# Side-chain swaps in a nanobody against a VOC family protein

The target is a VOC family protein from Alphaproteobacteria: MTPALVPELSVTDWRATQSVLHTLGFTTKYERPDEGFAYLTREGADLMIDQIGTGRDFDSNLTPPLGRGLNLQIRVTDAQSLYAAAQSANLPIPLPLEDKWYRTPAGQEGNRQFIAALPDGYLLRFYQDLGTKP

The starting nanobody, numbered sequentially along the chain: QVQLQESGGGLVQAGGSLRLSCAASGSNSIIMMMGWYRQAPGKQRELVAAILLFGVTVYANSVKGRFTISRDNAANTVYLQMNSLKPEDTAVYYCNVEELVDVITWETYWGQGTQVTVSS

Computed backbone of the complex, before any changes:
Amino acid sequence: MTPALVPELSVTDWRATQSVLHTLGFTTKYERPDEGFAYLTREGADLMIDQIGTGRDFDSNLTPPLGRGLNLQIRVTDAQSLYAAAQSANLPIPLPLEDKWYRTPAGQEGNRQFIAALPDGYLLRFYQDLGTKP
Amino acid sequence: QVQLQESGGGLVQAGGSLRLSCAASGSNSIIMMMGWYRQAPGKQRELVAAILLFGVTVYANSVKGRFTISRDNAANTVYLQMNSLKPEDTAVYYCNVEELVDVITWETYWGQGTQVTVSS
Repeated sequence: MTPALVPELSVTDWRATQSVLHTLGFTTKYERPDEGFAYLTREGADLMIDQIGTGRDFDSNLTPPLGRGLNLQIRVTDAQSLYAAAQSANLPIPLPLEDKWYRTPAGQEGNRQFIAALPDGYLLRFYQDLGTKP
Repeated sequence: QVQLQESGGGLVQAGGSLRLSCAASGSNSIIMMMGWYRQAPGKQRELVAAILLFGVTVYANSVKGRFTISRDNAANTVYLQMNSLKPEDTAVYYCNVEELVDVITWETYWGQGTQVTVSS
């Protein structure tokens, strides 16, 4: 079943962005190359990428960096393994792998997380749920 | 703070070539984008070319096929090769750097500008 929310990211080079997403463990579920479009999925997280100026208004003025004010939080089962893959591929990592504990009414919740950047500047925050503690 | 050093402008006849360069120093974070904007008298500043992460390039339609942007990552230096220059390319060219200094804070840096004049 398709997730209730699927972001669609306008990108300057869809093949380059697709390749980076593959390195981050996404797989292409389907694509429409003539439109510069791909639908990608990873562990139940879906997203779309869409080439600016192909299959759309030819004169788009959308100027990078893109995605200002947005980062996408993506749950993963093994953040450390994904982080190692990102480092091995020399991907930009604005936030290195960390364990972050947040106060909640019931105690604390923990995330093992890092942030990687796509070519246009979109930020992906991958996190592994570490559970709770008092 | 990022400091930008631009060079390579000048006067050239139509059909000629120029190569601009811009070296960024003092960065403590990730430089997400380097490129050039230009501004002709009485016009708004417009993007000419940029190089993004992973070598992705963007060009204004008016310069595609004539201009080539490239980057030396080790030197944090971006180059704009401008071929087949036209009088319409006459403008002040500004180096632009976009830096992500924390998770959500973008810092924008501009060079002092380099005059390019293309005579007929």

Every structure and verdict on binding here is computed, and none is measured.

## F54A

Swapping F54 in CDR2 for alanine gives a design that ranks worse. The phenyl ring sits among the target's V20, L91, P92, L118 and P119, a hydrophobic cluster with which alanine's methyl group keeps no lasting contact. The binder's neighboring L53 also loses its packing and backbone hydrogen bond to target P119, so the ring probably helps seat the loop as well.

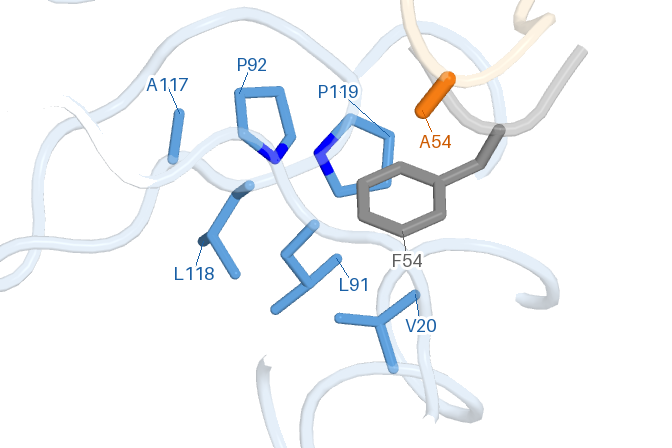
F54A beside target V20, L91, P92, L118 and P119, with the old side chain gray, the new one orange and target residues blue. In every panel, a dashed line is a polar contact in that particular model; the description keeps to bonds found in a majority of the models.

## L100Y

With L100Y in CDR3, the modelled interface deteriorates sharply. Leucine lies against the target's P94 and L123, whereas the tyrosine design cannot be placed on the target with confidence. A long, rigid ring may fit this spot poorly, though there are no reliable new contacts to confirm that.

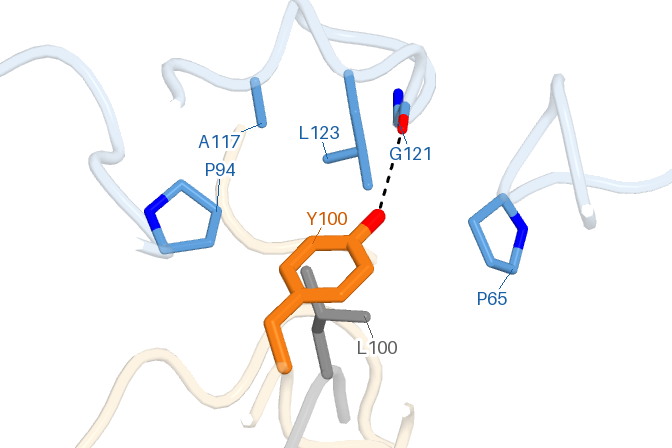
L100Y with target P94 and L123 among the surrounding residues.

## T57K and V101I

Together, T57K in CDR2 and V101I in CDR3 rank better, and both enter the working design. Lysine adds a positive charge and isoleucine a little hydrophobic bulk, but neither position touches the target consistently before or after. The contacts do not explain the gain, and neither swap can be credited alone.

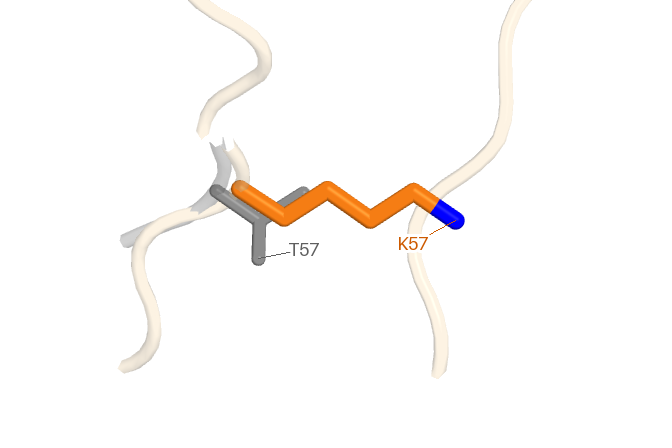
T57K, with no target residue near enough to be drawn.

## L52Y

The L52Y design is far inferior by the score. In CDR2, L52 nestles among the target's T12, P64, P119 and D120. With tyrosine there, the prediction finds no dependable binding arrangement. A site bordered by several residues plausibly accommodates a compact aliphatic group more easily than a ring.

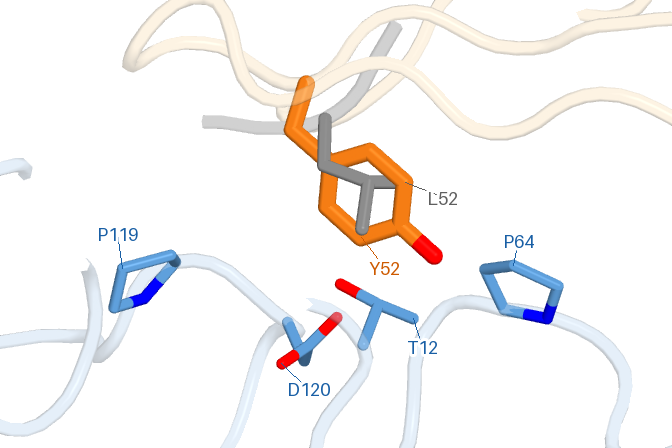
L52Y among target T12, P64, P119 and D120.

## L53I and L100I

Pairing L53I in CDR2 with L100I in CDR3 ranks far worse. L53 rests on the target's P92, A117 and P119, and its backbone hydrogen-bonds to that of P119. Of these, I53 keeps only P92, while the binder's F54 loses target L118. I100 preserves leucine's contacts with target P94 and L123. The visible damage centers on position 53, although a double swap cannot assign blame.

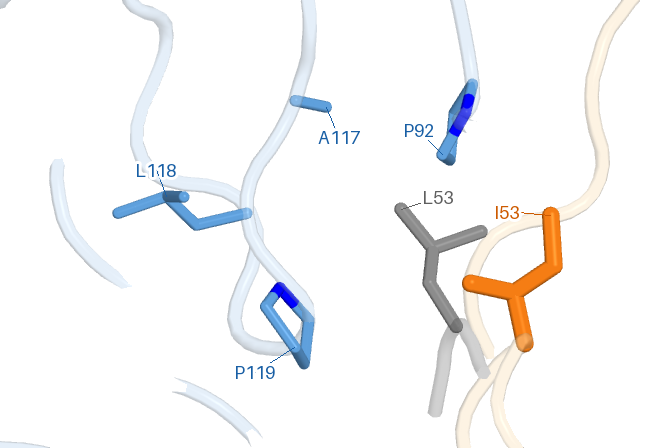
L53I near target P92, A117, L118 and P119.

## L53G

The modelled interface deteriorates with L53G. Glycine retains the backbone hydrogen bond to target P119, which needs no side chain, but gives up leucine's packing against target P92, A117 and P119. Nearby, the binder's F54 slips away from target L118. The hydrogen bond alone appears insufficient to replace that nonpolar surface.

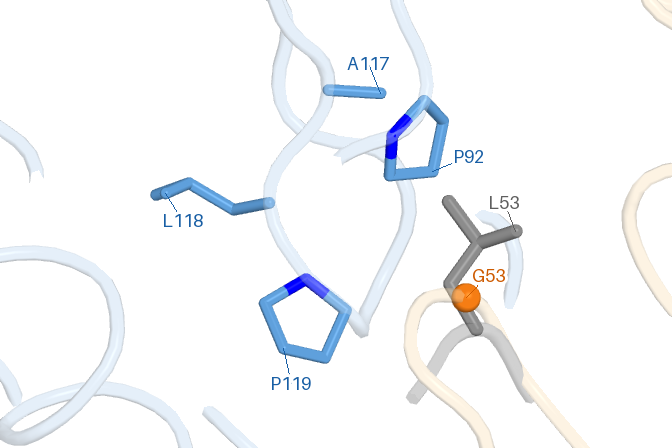
L53G near target P92, A117, L118 and P119.

## V103I

V103I in CDR3 leaves the ranking about level, and valine stays. Valine touches the target's L95 and I115; isoleucine, one carbon larger, keeps I115 and trades L95 for P94. Exchanging one hydrophobic contact for another seems to bring no net benefit.

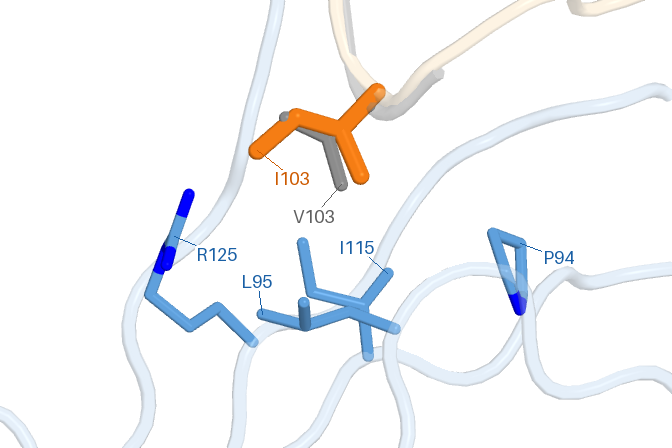
V103I alongside target P94, L95 and I115.

## L52W

Tryptophan at CDR2 position 52 ranks far worse. Leucine's fit among target T12, P64, P119 and D120 gives way to a complex that cannot be modelled reliably. Both aromatic swaps here end this way, which strengthens the inference that the site has little room for a large ring.

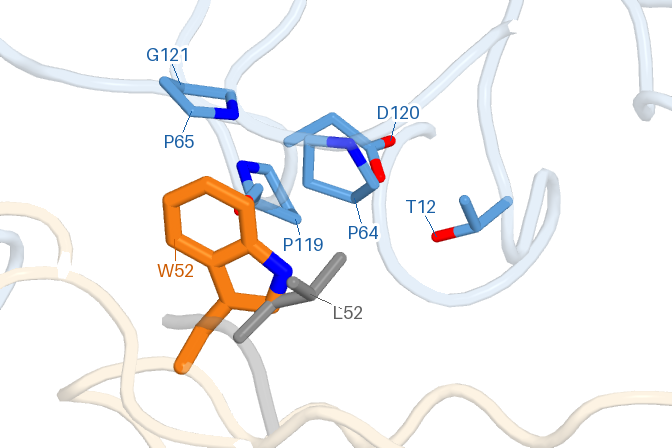
L52W surrounded by target T12, P64, P119 and D120.

## E98Y

By the score, E98Y in CDR3 is roughly a tie, so the working design keeps glutamate. E98 contacts the target's P65 and forms a salt bridge with its R68. Tyrosine lies against both and hydrogen-bonds to R68, while the binder's W106 picks up target G121. Extra packing and a neutral hydrogen bond apparently make up for the lost charge pair.

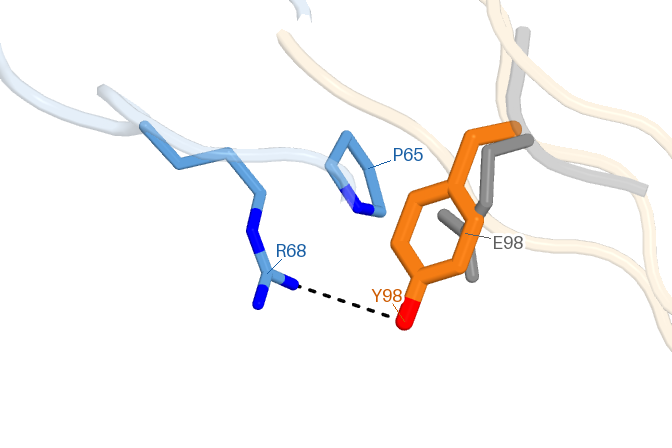
E98Y next to target P65 and R68.

## L100V

Shortening CDR3's L100 to valine makes the modelled interface deteriorate badly. Valine still meets target P94 but no longer reaches L123, and a new contact between the binder's M32 and target A117 does not compensate. With tyrosine also faring poorly, the position seems to need enough length to span both target residues without the bulk of a ring.

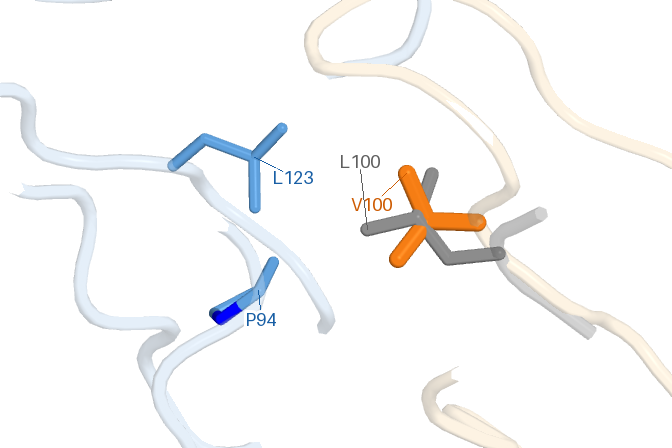
L100V facing target P94 and L123.

## I30T

The I30T design, altered in CDR1, ranks about the same and is not carried forward. Isoleucine covers the target's P92, I93 and P94, whereas the smaller, more polar threonine only grazes P94. That packing seems to contribute little, a reminder that a contact can be present without being important.

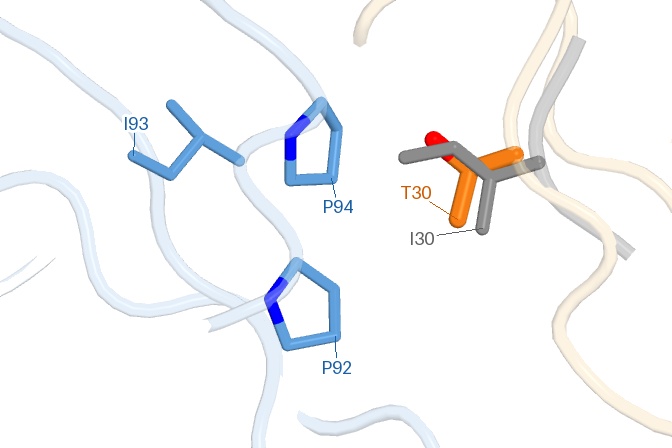
I30T beside target P92, I93 and P94.

## T108A

Little changes by the score with T108A in CDR3, and threonine is retained. T108 only brushes the target's R68, and alanine makes no persistent contact. Removing a hydroxyl and a methyl group from such a marginal position would be expected to matter little.

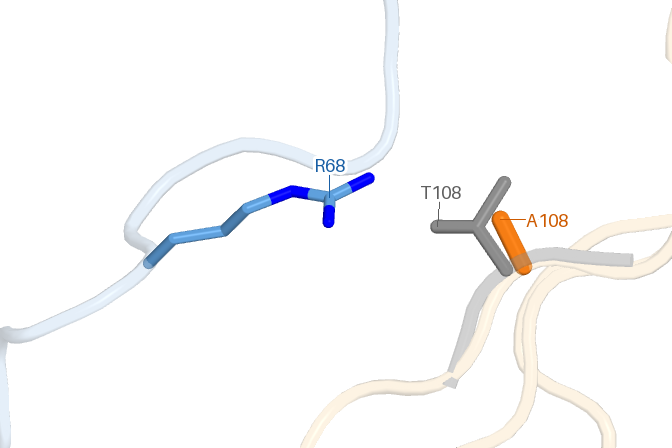
T108A near target R68.

## L53I

On its own, L53I in CDR2 is far inferior by the score, so it is sufficient for a drop like the one seen when it was paired with L100I. Isoleucine touches target P92 and P119 but loses A117 and the backbone hydrogen bond to P119. The binder's F54 also loses target L118, and its M33 loses target P65. Isoleucine matches leucine in size but branches closer to the backbone, which may disturb how the loop sits.

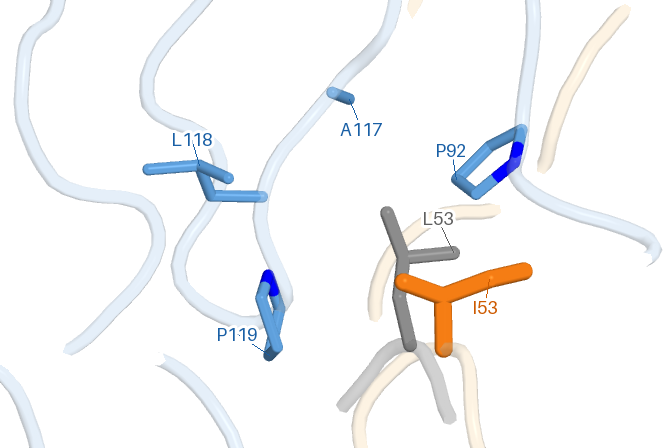
L53I shown with target P92, A117, L118 and P119.

## M33Y and V103W

Combining M33Y in CDR1 with V103W in CDR3 ranks far worse. Y33 keeps methionine's contacts with target P64 and P65. W103 keeps valine's contacts with target L95 and I115 and adds P94 and R125, while the binder's M32 loses target G121. The contacts offer no clear explanation. Either ring might strain the fit, but neither is tested separately.

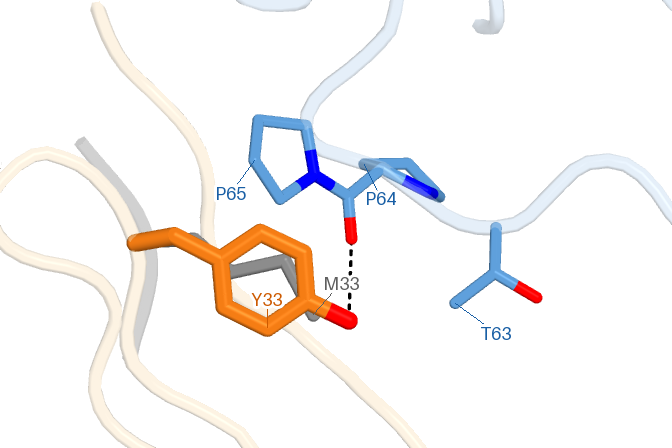
M33Y beside target T63, P64 and P65.

## G55N

The modelled interface improves with G55N in CDR2, and the swap joins the working design. Neither glycine nor asparagine holds a contact with the target, so direct interactions do not account for the result. Asparagine can adopt some of the turn conformations that glycine favors while being less flexible, so it might steady the loop.

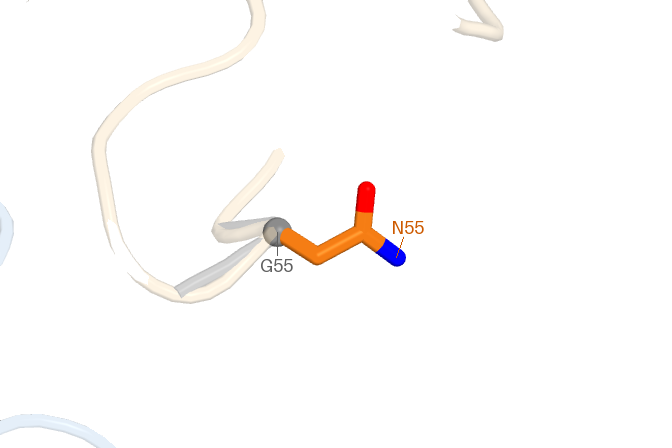
G55N, with no target residue close enough to appear.

## L53Y

L53Y in CDR2 ranks about even with the working design, which keeps leucine. L53 now contacts target P92 and P119; tyrosine retains only P92 and loses the backbone hydrogen bond to P119. In CDR1, the binder's I30 and M32 gain contacts with target P92, and M32 also reaches A117, perhaps offsetting this and smaller losses elsewhere.

Because tyrosine gives up the hydrogen bond at no evident cost, losing that bond is unlikely to explain the isoleucine result by itself. A sizeable side chain without branching next to the backbone would fit all the variants here.

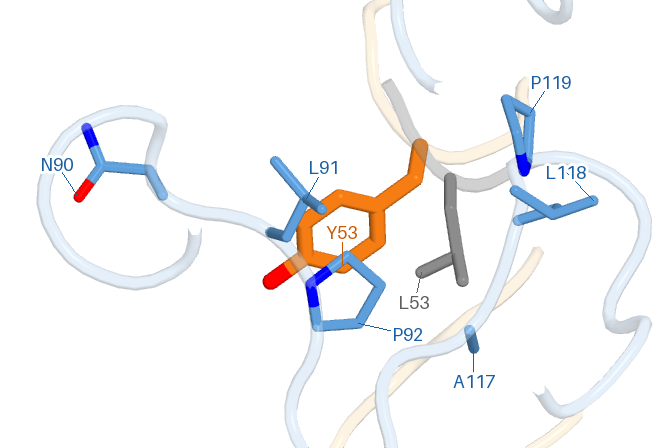
L53Y near target L91, P92, A117 and P119.

## F54Y

The F54Y design is superior by the score and becomes the working design. In CDR2, tyrosine preserves the ring's packing against target V20, L91, P92, L118 and P119, and adds a hydrogen bond to the backbone of target A117. The binder's L52 loses target T12, yet the balance is favorable. The likely reason is that the new hydroxyl finds a polar partner while the ring still fills the space that alanine left empty.

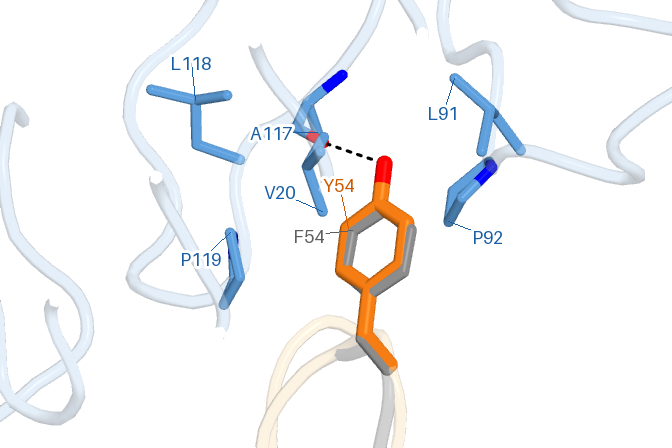
F54Y among target V20, L91, P92, A117, L118 and P119.

## What this target wants from a binder

The best design carries F54Y, G55N, T57K and V101I. It ranks far better than the start, and its interface is predicted with confidence.

Its sequence is: QVQLQESGGGLVQAGGSLRLSCAASGSNSIIMMMGWYRQAPGKQRELVAAILLYNVKVYANSVKGRFTISRDNAANTVYLQMNSLKPEDTAVYYCNVEELIDVITWETYWGQGTQVTVSS

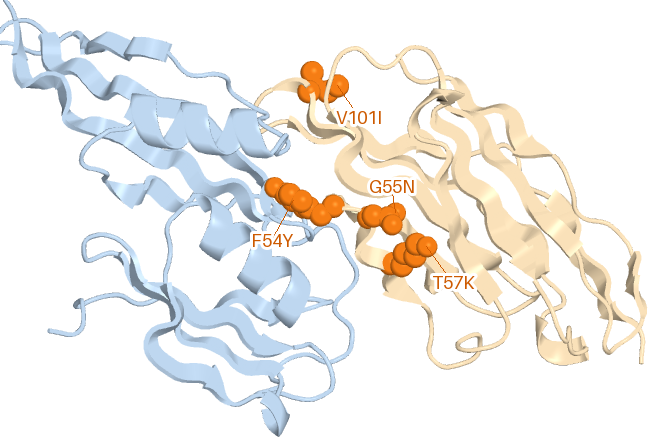
The whole final complex, with the target pale blue, the binder pale orange and side chains that differ from the start as orange spheres.

The predictions favor a CDR2 fitted closely around the target's P92 and its A117 to D120 stretch. Binder position 54 calls for an aromatic ring in the hydrophobic cluster, preferably tyrosine with its hydrogen bond to the target backbone. Position 52 does best with leucine among the residues tried. At 53, leucine supplies packing and a backbone hydrogen bond, and tyrosine is a comparable alternative.

In CDR3, the predictions favor leucine at 100, spanning target P94 and L123. Valine or isoleucine suits 103, beside target I115, and either glutamate or tyrosine at 98 can engage target R68. The binder's M33, L47 and W106 cover the target's T63 to R68 loop, though none is varied alone. Positions 30 and 108 tolerate the smaller residues tried. N55 and the K57 and I101 pair help without steady target contacts, for reasons that remain uncertain.

The swaps to avoid, on these predictions, are large rings at 52, glycine or isoleucine at 53, alanine at 54, valine or tyrosine at 100, and the combination of Y33 with W103.